The target is a protein annotated as dihydroorotase, from Flavobacteriaceae. Its site takes in a largely hydrophobic helix at the N-terminus, the loop that follows it, and a strand and tail near the C-terminus. The binder is a helical minibinder of 66 residues.

Target sequence: MKKYLITTVIALIATFSINAQEAKIKVEKGDLLEIVKPSSHEFKYINFPKKNFIIKRGGIANDKLVNGEEVVVTKVTKEKDGSTTISIKPTDGSRFYQAIPIVTVDFEKAIKSGEIKVLEI

Starting design: SNRMRLFRYALVIIYLLRLLRADPDVSPEIIQFAIDSARNVIKILRDNGYHDSADRAERELNDALQ

This is the structural model for those sequences.
């Protein structure tokens, strides 16, 4: 490979790497996500109410009811520290744990921890 | 989409890595730069929650390094 061609290839790699670094995840109202599983014994970054509150509301405090559930973003709030808080609800019109219609999510942490994922395709 | 754009960036870098590795005159430092660049984009895919796309790109990188 000629020196000129090698230099061009290095420049292209650098350009794509820089552009990838600038292509930060964005979330918008109407985006589809999936609840995967808790990152510990309970969800830390999806702000579900405590189990006793769910039961008081007539719900069933069993994470099987929310694991794998498809949700839609109903609101996006940018915090002063640059983090993003979103509101989500089930896409099928149900309630989380049969009782809770909408919850908030610490979006970046929830994505990084694996508690939620963006639905691809 | 943002996922497809990031995924394409990773694949282009890996393609360019294959071209660099095919040339015996390319220094190990340049090869390592290309590897590190591909791994960085794969990390960005994972940090954005695009885990399936990150896994696919990582398999492509591993194949390129065999």
């Amino acid at each position: 490979m000629k020196k000129y061609l090698i230099t061009t290839v290095i420049a292209l790699i650098a350009t794509f790497s820089i552009n990838a670094q600038e292509a930060k995840i964005k979330v918008e109202k109407g985006d589809l996500l999936e609840i995967v599983k808790p990152s510990s014994h309970e969800f830390k970054y999806i702000n579900f109410p405590k189990k006793n509150f769910i039961i008081k509301r007539g719900g069933i405090a069993n994470d099987k009811l929310v694991n794998g559930e498809e949700v839609v973003v109903t609101k996006v709030t940018k915090e002063k520290d640059g983090s993003t808080t979103i509101s989500i609800k089930p896409t099928d019109g149900s309630r989380f744990y049969q009782a809770i219609p909408i919850v908030t999510v610490d979006f970046e942490k929830a994505i990084k921890s694996g508690e939620i994922k963006v639905l691809e395709i | 989409s943002n996922r497809m754009r990031l995924f394409r960036y990773a694949l282009v870098i890996i393609y360019l890595l294959r071209l660099l590795r095919a040339d015996p005159d390319v220094s190990p430092e340049i090869i390592q730069f290309a590897i590190d660049s591909a791994r960085n984009v794969i990390k960005i895919l994972r940090d954005n929650g695009y885990h399936d796309s990150a896994d696919r790109a990582e398999r492509e990188l591993n194949d390129a390094l065999q």

All structures and binding outcomes here are computer predictions, not measurements. Each step makes a substitution in the template, meaning the best design so far, and is judged against it. Substituted residues always belong to the binder.

Step 1 changes phenylalanine 33 to isoleucine, in the second helix, where the ring lies against the target's Ile10, Ile13 and Ala14. The variant is predicted to bind worse. Ile33 makes no lasting contact with the target, and the salt bridge from binder Arg3 to target Glu120 is also lost. Isoleucine is probably too short to cover the patch that the ring spans.

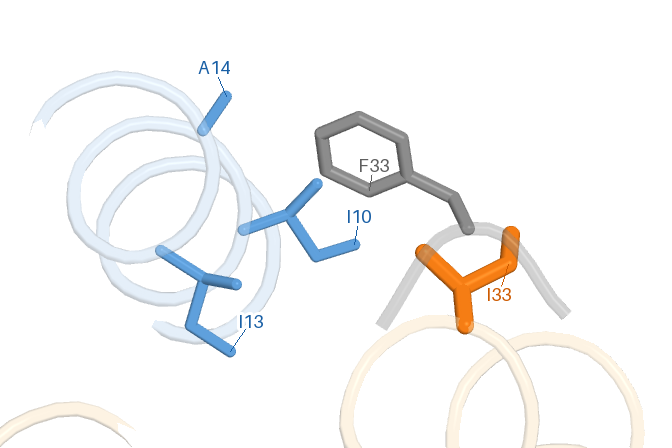
Phenylalanine 33 to isoleucine, with the old side chain in gray, the new one in orange, and target Ile10, Ile13 and Ala14 in blue. Dashes in these pictures mark polar contacts in a single prediction; a bond that most other predictions lack is treated as absent in the text.

Step 2 takes leucine 16 to isoleucine. This first-helix leucine rests on Val9 and Ile13 of the target. Predicted affinity falls, and the variant has no reliable placement on the target. The two residues are the same size, so shape may matter here, with branching next to the backbone fitting less well.

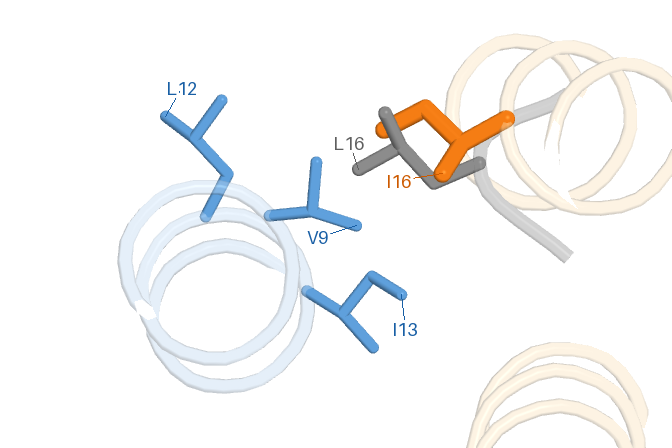
Leucine 16 to isoleucine, beside target Val9, Leu12 and Ile13.

In step 3 the substitution is alanine 34 to leucine, at a second-helix position that only grazes target Ile13. The result is expected to be a much weaker binder. No dependable complex emerges to explain why, though there may be too little room for a larger side chain.

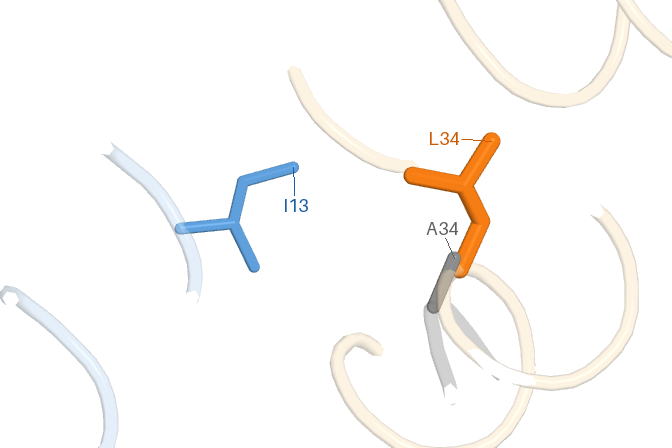
Alanine 34 to leucine, near target Ile13.

Step 4 tries isoleucine 44 to tryptophan. Farther along the second helix, this isoleucine sits against the target's Ala20 and Gln21. The substitution is predicted to diminish binding sharply, and the binder's position becomes uncertain. The bulky indole plausibly cannot fit where the two chains approach closely.

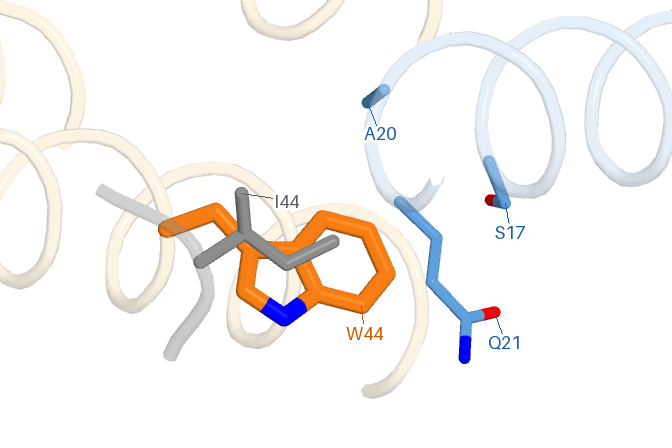
Isoleucine 44 to tryptophan, with target Ser17, Ala20 and Gln21.

Step 5 changes tyrosine 50 to methionine, in the loop after the second helix, where the ring contacts target Val118. Predicted affinity is about the same. Met50 leans on target Glu120 instead. Binder Arg3 trades its salt bridge with that glutamate for contact with target Val118 and a hydrogen bond to the backbone of target Lys26, while binder Asn48 loses its bond to target Ile25. Gains and losses appear to cancel, and the template keeps tyrosine.

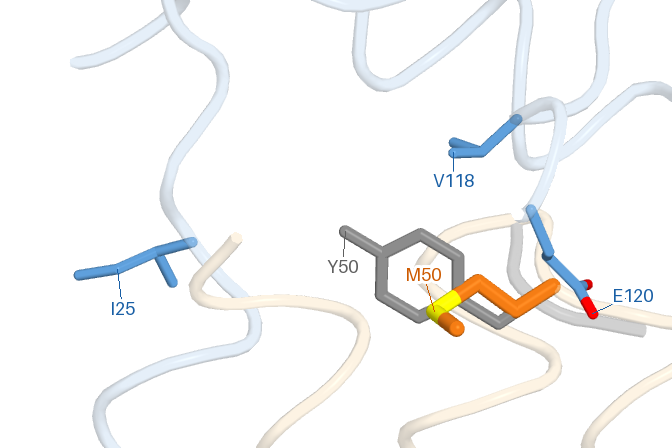
Tyrosine 50 to methionine, among target Ile25, Val118 and Glu120.

Step 6 takes isoleucine 44 to leucine, again at the contact with target Ala20 and Gln21. This design is predicted to bind more weakly. Leu44 touches the same residues, and new hydrogen bonds appear from binder Asn2 to target Lys24 and from the backbone of binder His51 and Asp52 to target Glu120, but the binder's Arg3 salt bridge goes. The contacts give no clear explanation; isoleucine's shape may simply fit better.

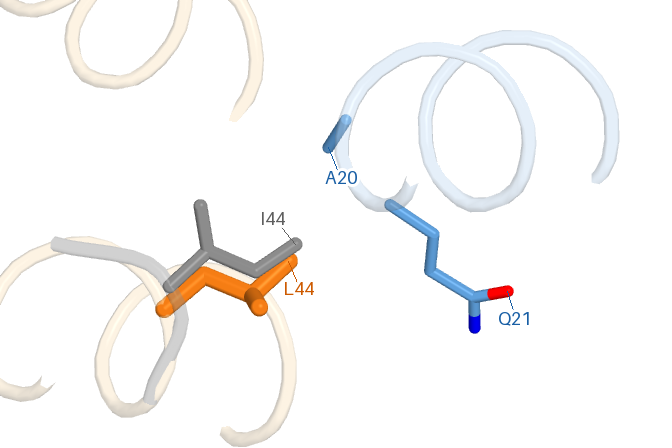
Isoleucine 44 to leucine, against target Ala20 and Gln21.

Step 7 changes asparagine 2 to glutamine, at the start of the first helix. The asparagine only brushes the target's Ala23, Lys24 and Ile25. The variant is predicted to bind better and becomes the template. Gln2 lies against target Ala23 and Lys26 and hydrogen bonds to the backbone of Lys24. Elsewhere, binder Asn40 bonds to target Ser17, and binder Gly49 pairs backbone to backbone with target Val118. The extra methylene likely brings the amide within comfortable reach of the target loop.

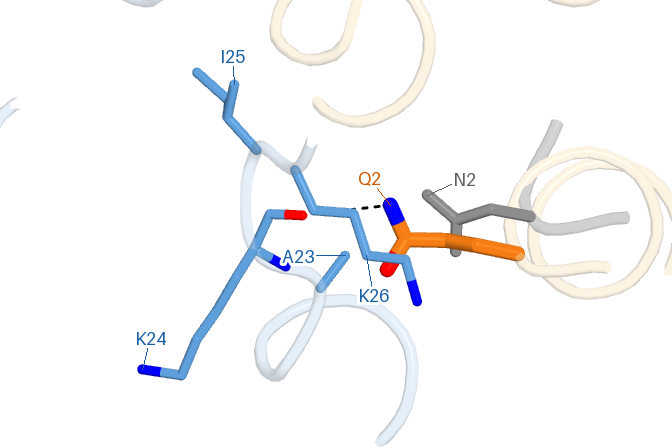
Asparagine 2 to glutamine, alongside target Ala23, Lys24, Ile25 and Lys26.

Step 8 is tyrosine 9 to glutamate, in the first helix, where the ring meets Phe16, Asn19 and Ala20 of the target. Predicted affinity rises, and Glu9 is carried forward with Gln2. The glutamate keeps the contact with target Phe16 and adds a hydrogen bond to the backbone of Ala20, while the bond from binder Asn40 to target Ser17 drops away. A smaller polar side chain may sit more easily here than the large ring.

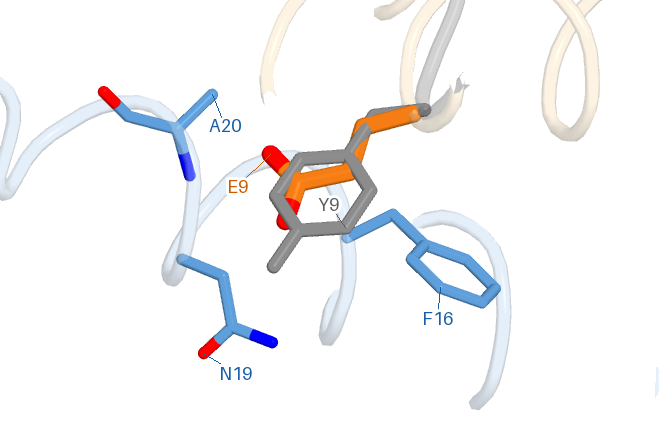
Tyrosine 9 to glutamate, with target Phe16, Asn19 and Ala20.

Step 9 changes isoleucine 44 to serine, at the spot facing target Ala20 and Gln21. The design is predicted to bind far worse. Ser44 touches Ala20 and bonds to its backbone, but no longer contacts Gln21. Binder Asp23 and Asp25 gain salt bridges to target Lys2, and binder Asn40 regains target Ser17. Meanwhile binder Glu9 and Asp23 lose their bonds to the target backbone, and binder Leu16 leaves target Leu12. The new polar contacts apparently cannot replace the isoleucine's hydrophobic bulk.

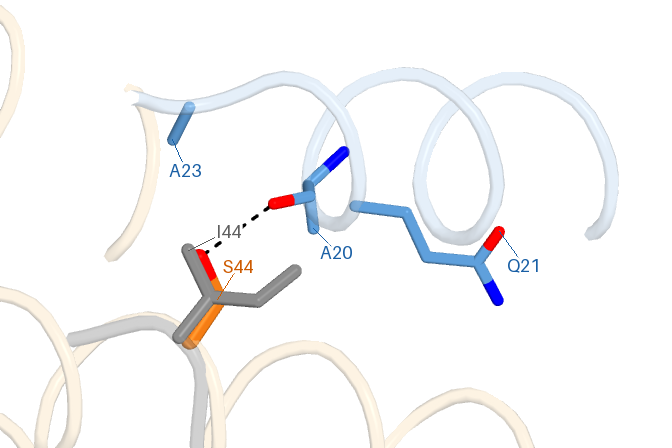
Isoleucine 44 to serine, near target Ala20, Gln21 and Ala23.

Step 10 takes glutamate 9 to glutamine, removing the charge from a residue that touches target Phe16 and bonds to the Ala20 backbone. Predicted binding is essentially unchanged, and Glu9 stays. Gln9 still contacts Phe16 but bonds to target Asn19 instead. Binder Arg5 also bonds to Asn19 and binder Asn40 to target Ser17, while binder Leu16 loses target Leu12. The negative charge therefore seems dispensable.

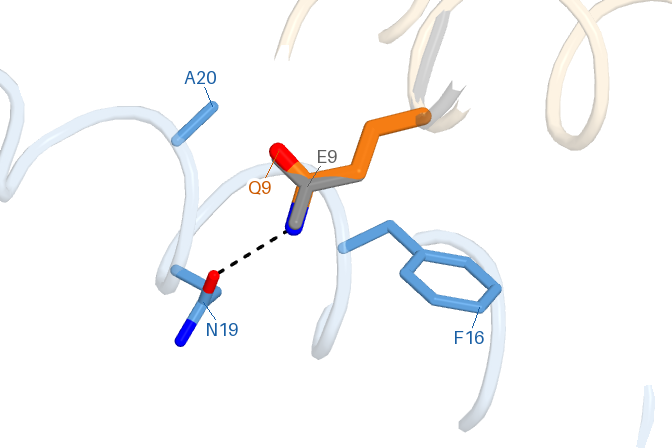
Glutamate 9 to glutamine, beside target Phe16, Asn19 and Ala20.

Step 11 changes aspartate 52 to lysine, in the third helix. The aspartate forms a salt bridge with target Lys117, but it also lies against the like-charged target Glu120, to which its backbone hydrogen bonds. The substitution is predicted to boost binding, and Lys52 joins the template. It keeps the packing and the backbone bond with Glu120 and forms no salt bridge of its own. Relief of the repulsion probably outweighs the lost pairing with Lys117.

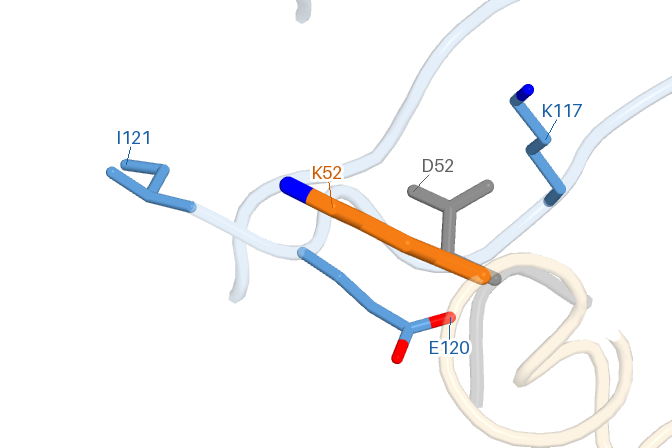
Aspartate 52 to lysine, with target Lys117, Glu120 and Ile121.

In step 12 the substitution is leucine 20 to glutamine, late in the first helix, where the leucine contacts target Val9. Predicted affinity falls steeply. Gln20 touches target Ile6 instead and makes no hydrogen bond to the target. An amide is likely a poor match for this nonpolar face of the target helix.

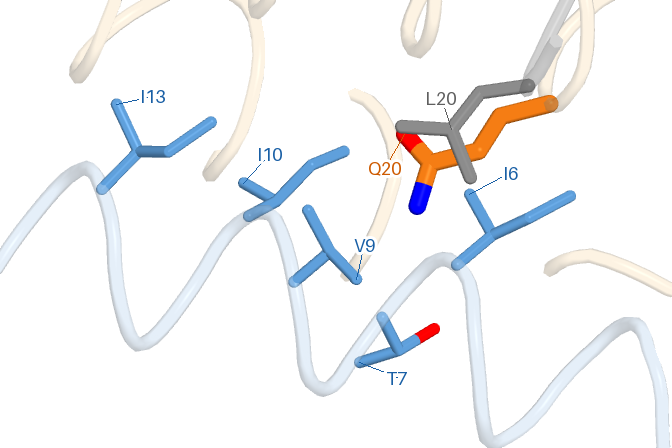
Leucine 20 to glutamine, facing target Ile6, Thr7, Val9, Ile10 and Ile13.

Step 13 tries aspartate 47 to proline, near the end of the second helix. The aspartate has only glancing contact with target Ile25 and Ile111. The variant is expected to be a far weaker binder, and it settles into no trustworthy arrangement with the target. Proline lacks the backbone NH that a helix needs, so it may distort the segment carrying binder Ile44 and Asn48.

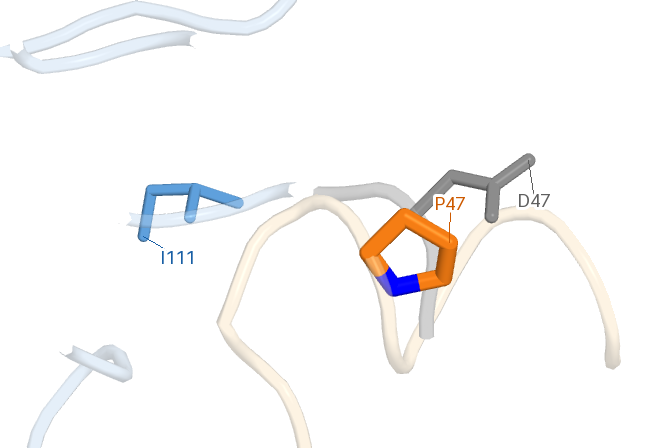
Aspartate 47 to proline, with the variant overlaid on the template's pose near target Ile111.

Step 14 changes asparagine 48 to aspartate. This second-helix residue rests on target Ile25 and hydrogen bonds to its backbone. The design is predicted to bind much more weakly, with its position on the target left in doubt. Aspartate has nearly the same shape but cannot donate a side-chain hydrogen bond, so it may leave an unpaired charge against the target's backbone.

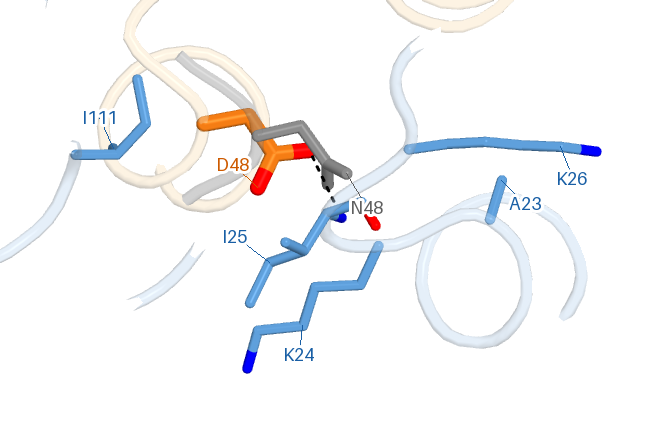
Asparagine 48 to aspartate, with target Ala23, Lys24, Ile25, Lys26 and Ile111.

Step 15 takes serine 53 to alanine, in the third helix. The serine hydrogen bonds to target Glu120 through both its backbone and its hydroxyl. Predicted affinity drops a long way. Ala53 retains only the backbone bond, which suggests that the hydroxyl is an important part of the hold on this glutamate.

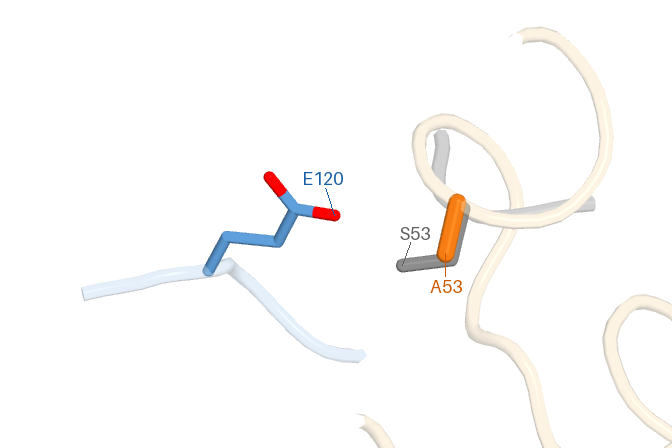
Serine 53 to alanine, next to target Glu120.

Step 16 is isoleucine 13 to glutamine, in the middle of the first helix, where the side chain meets the target's own Ile13 and its Phe16. The change is predicted to diminish binding greatly. Gln13 still touches target Ile13 and bonds to its backbone and to target Ser17, but it loses Phe16. Binder Phe33 also comes away from target Ile10 and Ala14. The hydrogen bonds seem a poor exchange for a loosened hydrophobic cluster.

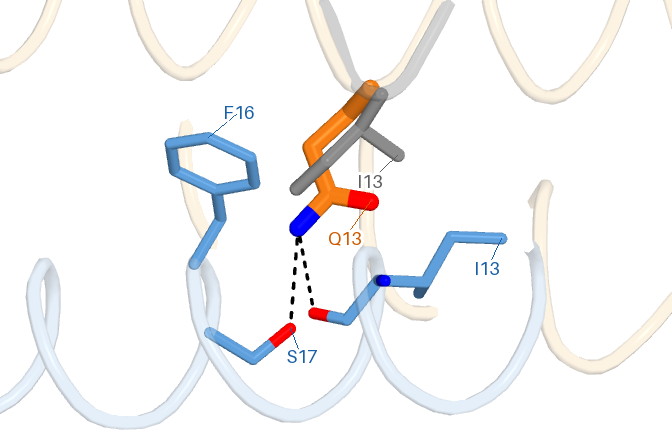
Isoleucine 13 to glutamine, against target Ile13, Phe16 and Ser17.

Step 17 changes arginine 5 to isoleucine. From the first helix, the arginine hydrogen bonds to the backbone of target Asn19. The variant is predicted to bind much worse. Ile5 has no persistent contact with the target, and binder Gln2 stops packing against target Ala23 and Lys26. The long arginine probably helps hold this end of the helix in place.

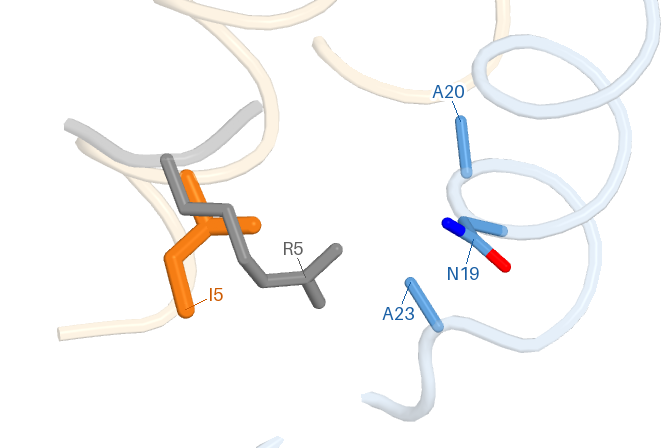
Arginine 5 to isoleucine, near target Asn19, Ala20 and Ala23.

Step 18 tries isoleucine 44 to asparagine, at the contact with target Ala20 and Gln21. Predicted affinity falls heavily, and no convincing binding mode is found. Taken with tryptophan, leucine and serine, this suggests that the position needs a medium-sized hydrophobic side chain, with isoleucine's branching preferred.

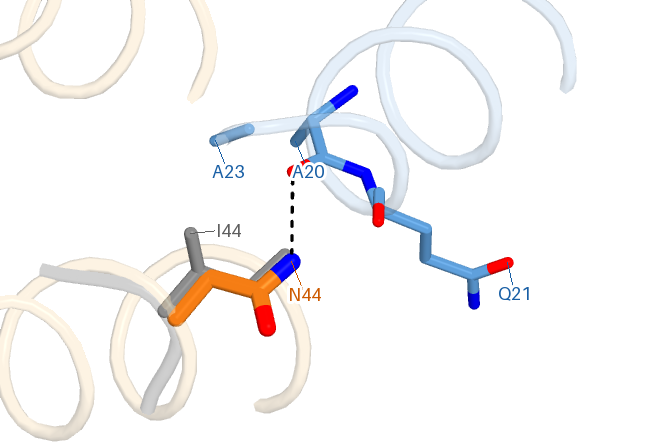
Isoleucine 44 to asparagine, with target Ala20, Gln21 and Ala23.

Step 19 takes glutamate 9 to aspartate, shortening the side chain that touches target Phe16 and bonds to the Ala20 backbone. The design is predicted to bind about equally well, so Glu9 remains. Asp9 keeps Phe16 but loses the hydrogen bond, and binder Ile13 picks up contact with target Ser17. Since glutamate, glutamine and aspartate fare alike, the gain over tyrosine likely comes from swapping the ring for something smaller and polar, rather than from that particular bond.

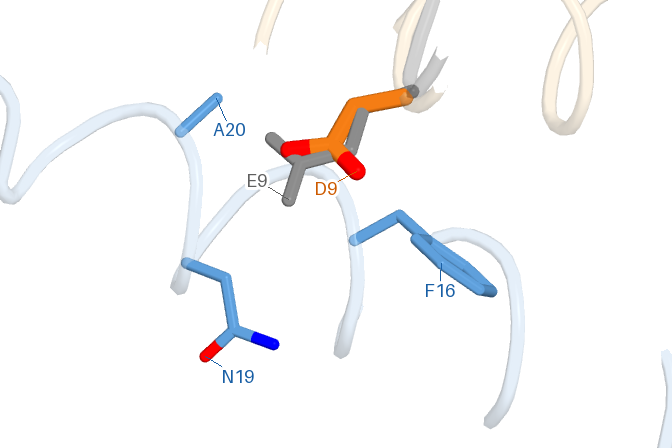
Glutamate 9 to aspartate, beside target Phe16, Asn19 and Ala20.

The best design overall is the template from step 11, which carries asparagine 2 to glutamine, tyrosine 9 to glutamate and aspartate 52 to lysine. It is predicted to bind far more tightly than the starting design, and its interface is modelled with confidence.

Final design: SQRMRLFREALVIIYLLRLLRADPDVSPEIIQFAIDSARNVIKILRDNGYHKSADRAERELNDALQ

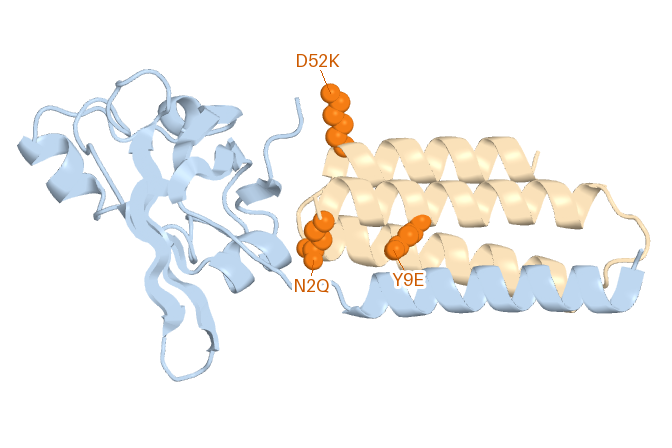
The whole final complex, with the target in pale blue, the binder in pale orange, and the side chains that differ from the start as orange spheres.

Along the target's N-terminal helix, the predictions favor well-fitted hydrophobic side chains: binder Ile13, Leu16, Leu20, Phe33 and Ile44, with a small Ala34 alongside. Binder Leu6, Val12, Val26, Ile30 and Val41 also contact the target, and binder Asp23 and Asp25 pair with target Lys2, though none of these is varied here.

Around that core, the predictions favor hydrogen bonds to the target's backbone, from binder Gln2 to Lys24, binder Arg5 to Asn19 and binder Asn48 to Ile25. Target Glu120 is held by the binder's Arg3, the backbone of residues 51 to 53 and the Ser53 hydroxyl, and it prefers lysine to aspartate at binder position 52. There is more latitude at position 9, which accepts glutamate, glutamine or aspartate, and at position 50, which accepts tyrosine or methionine.

The changes to avoid, on these predictions, are polar residues at binder positions 13, 20 and 44, added bulk at 34 and 44, a shorter aliphatic residue at 33, altered branching at 16 and 44, proline at 47, and loss of the hydrogen bond donors at 5, 48 and 53.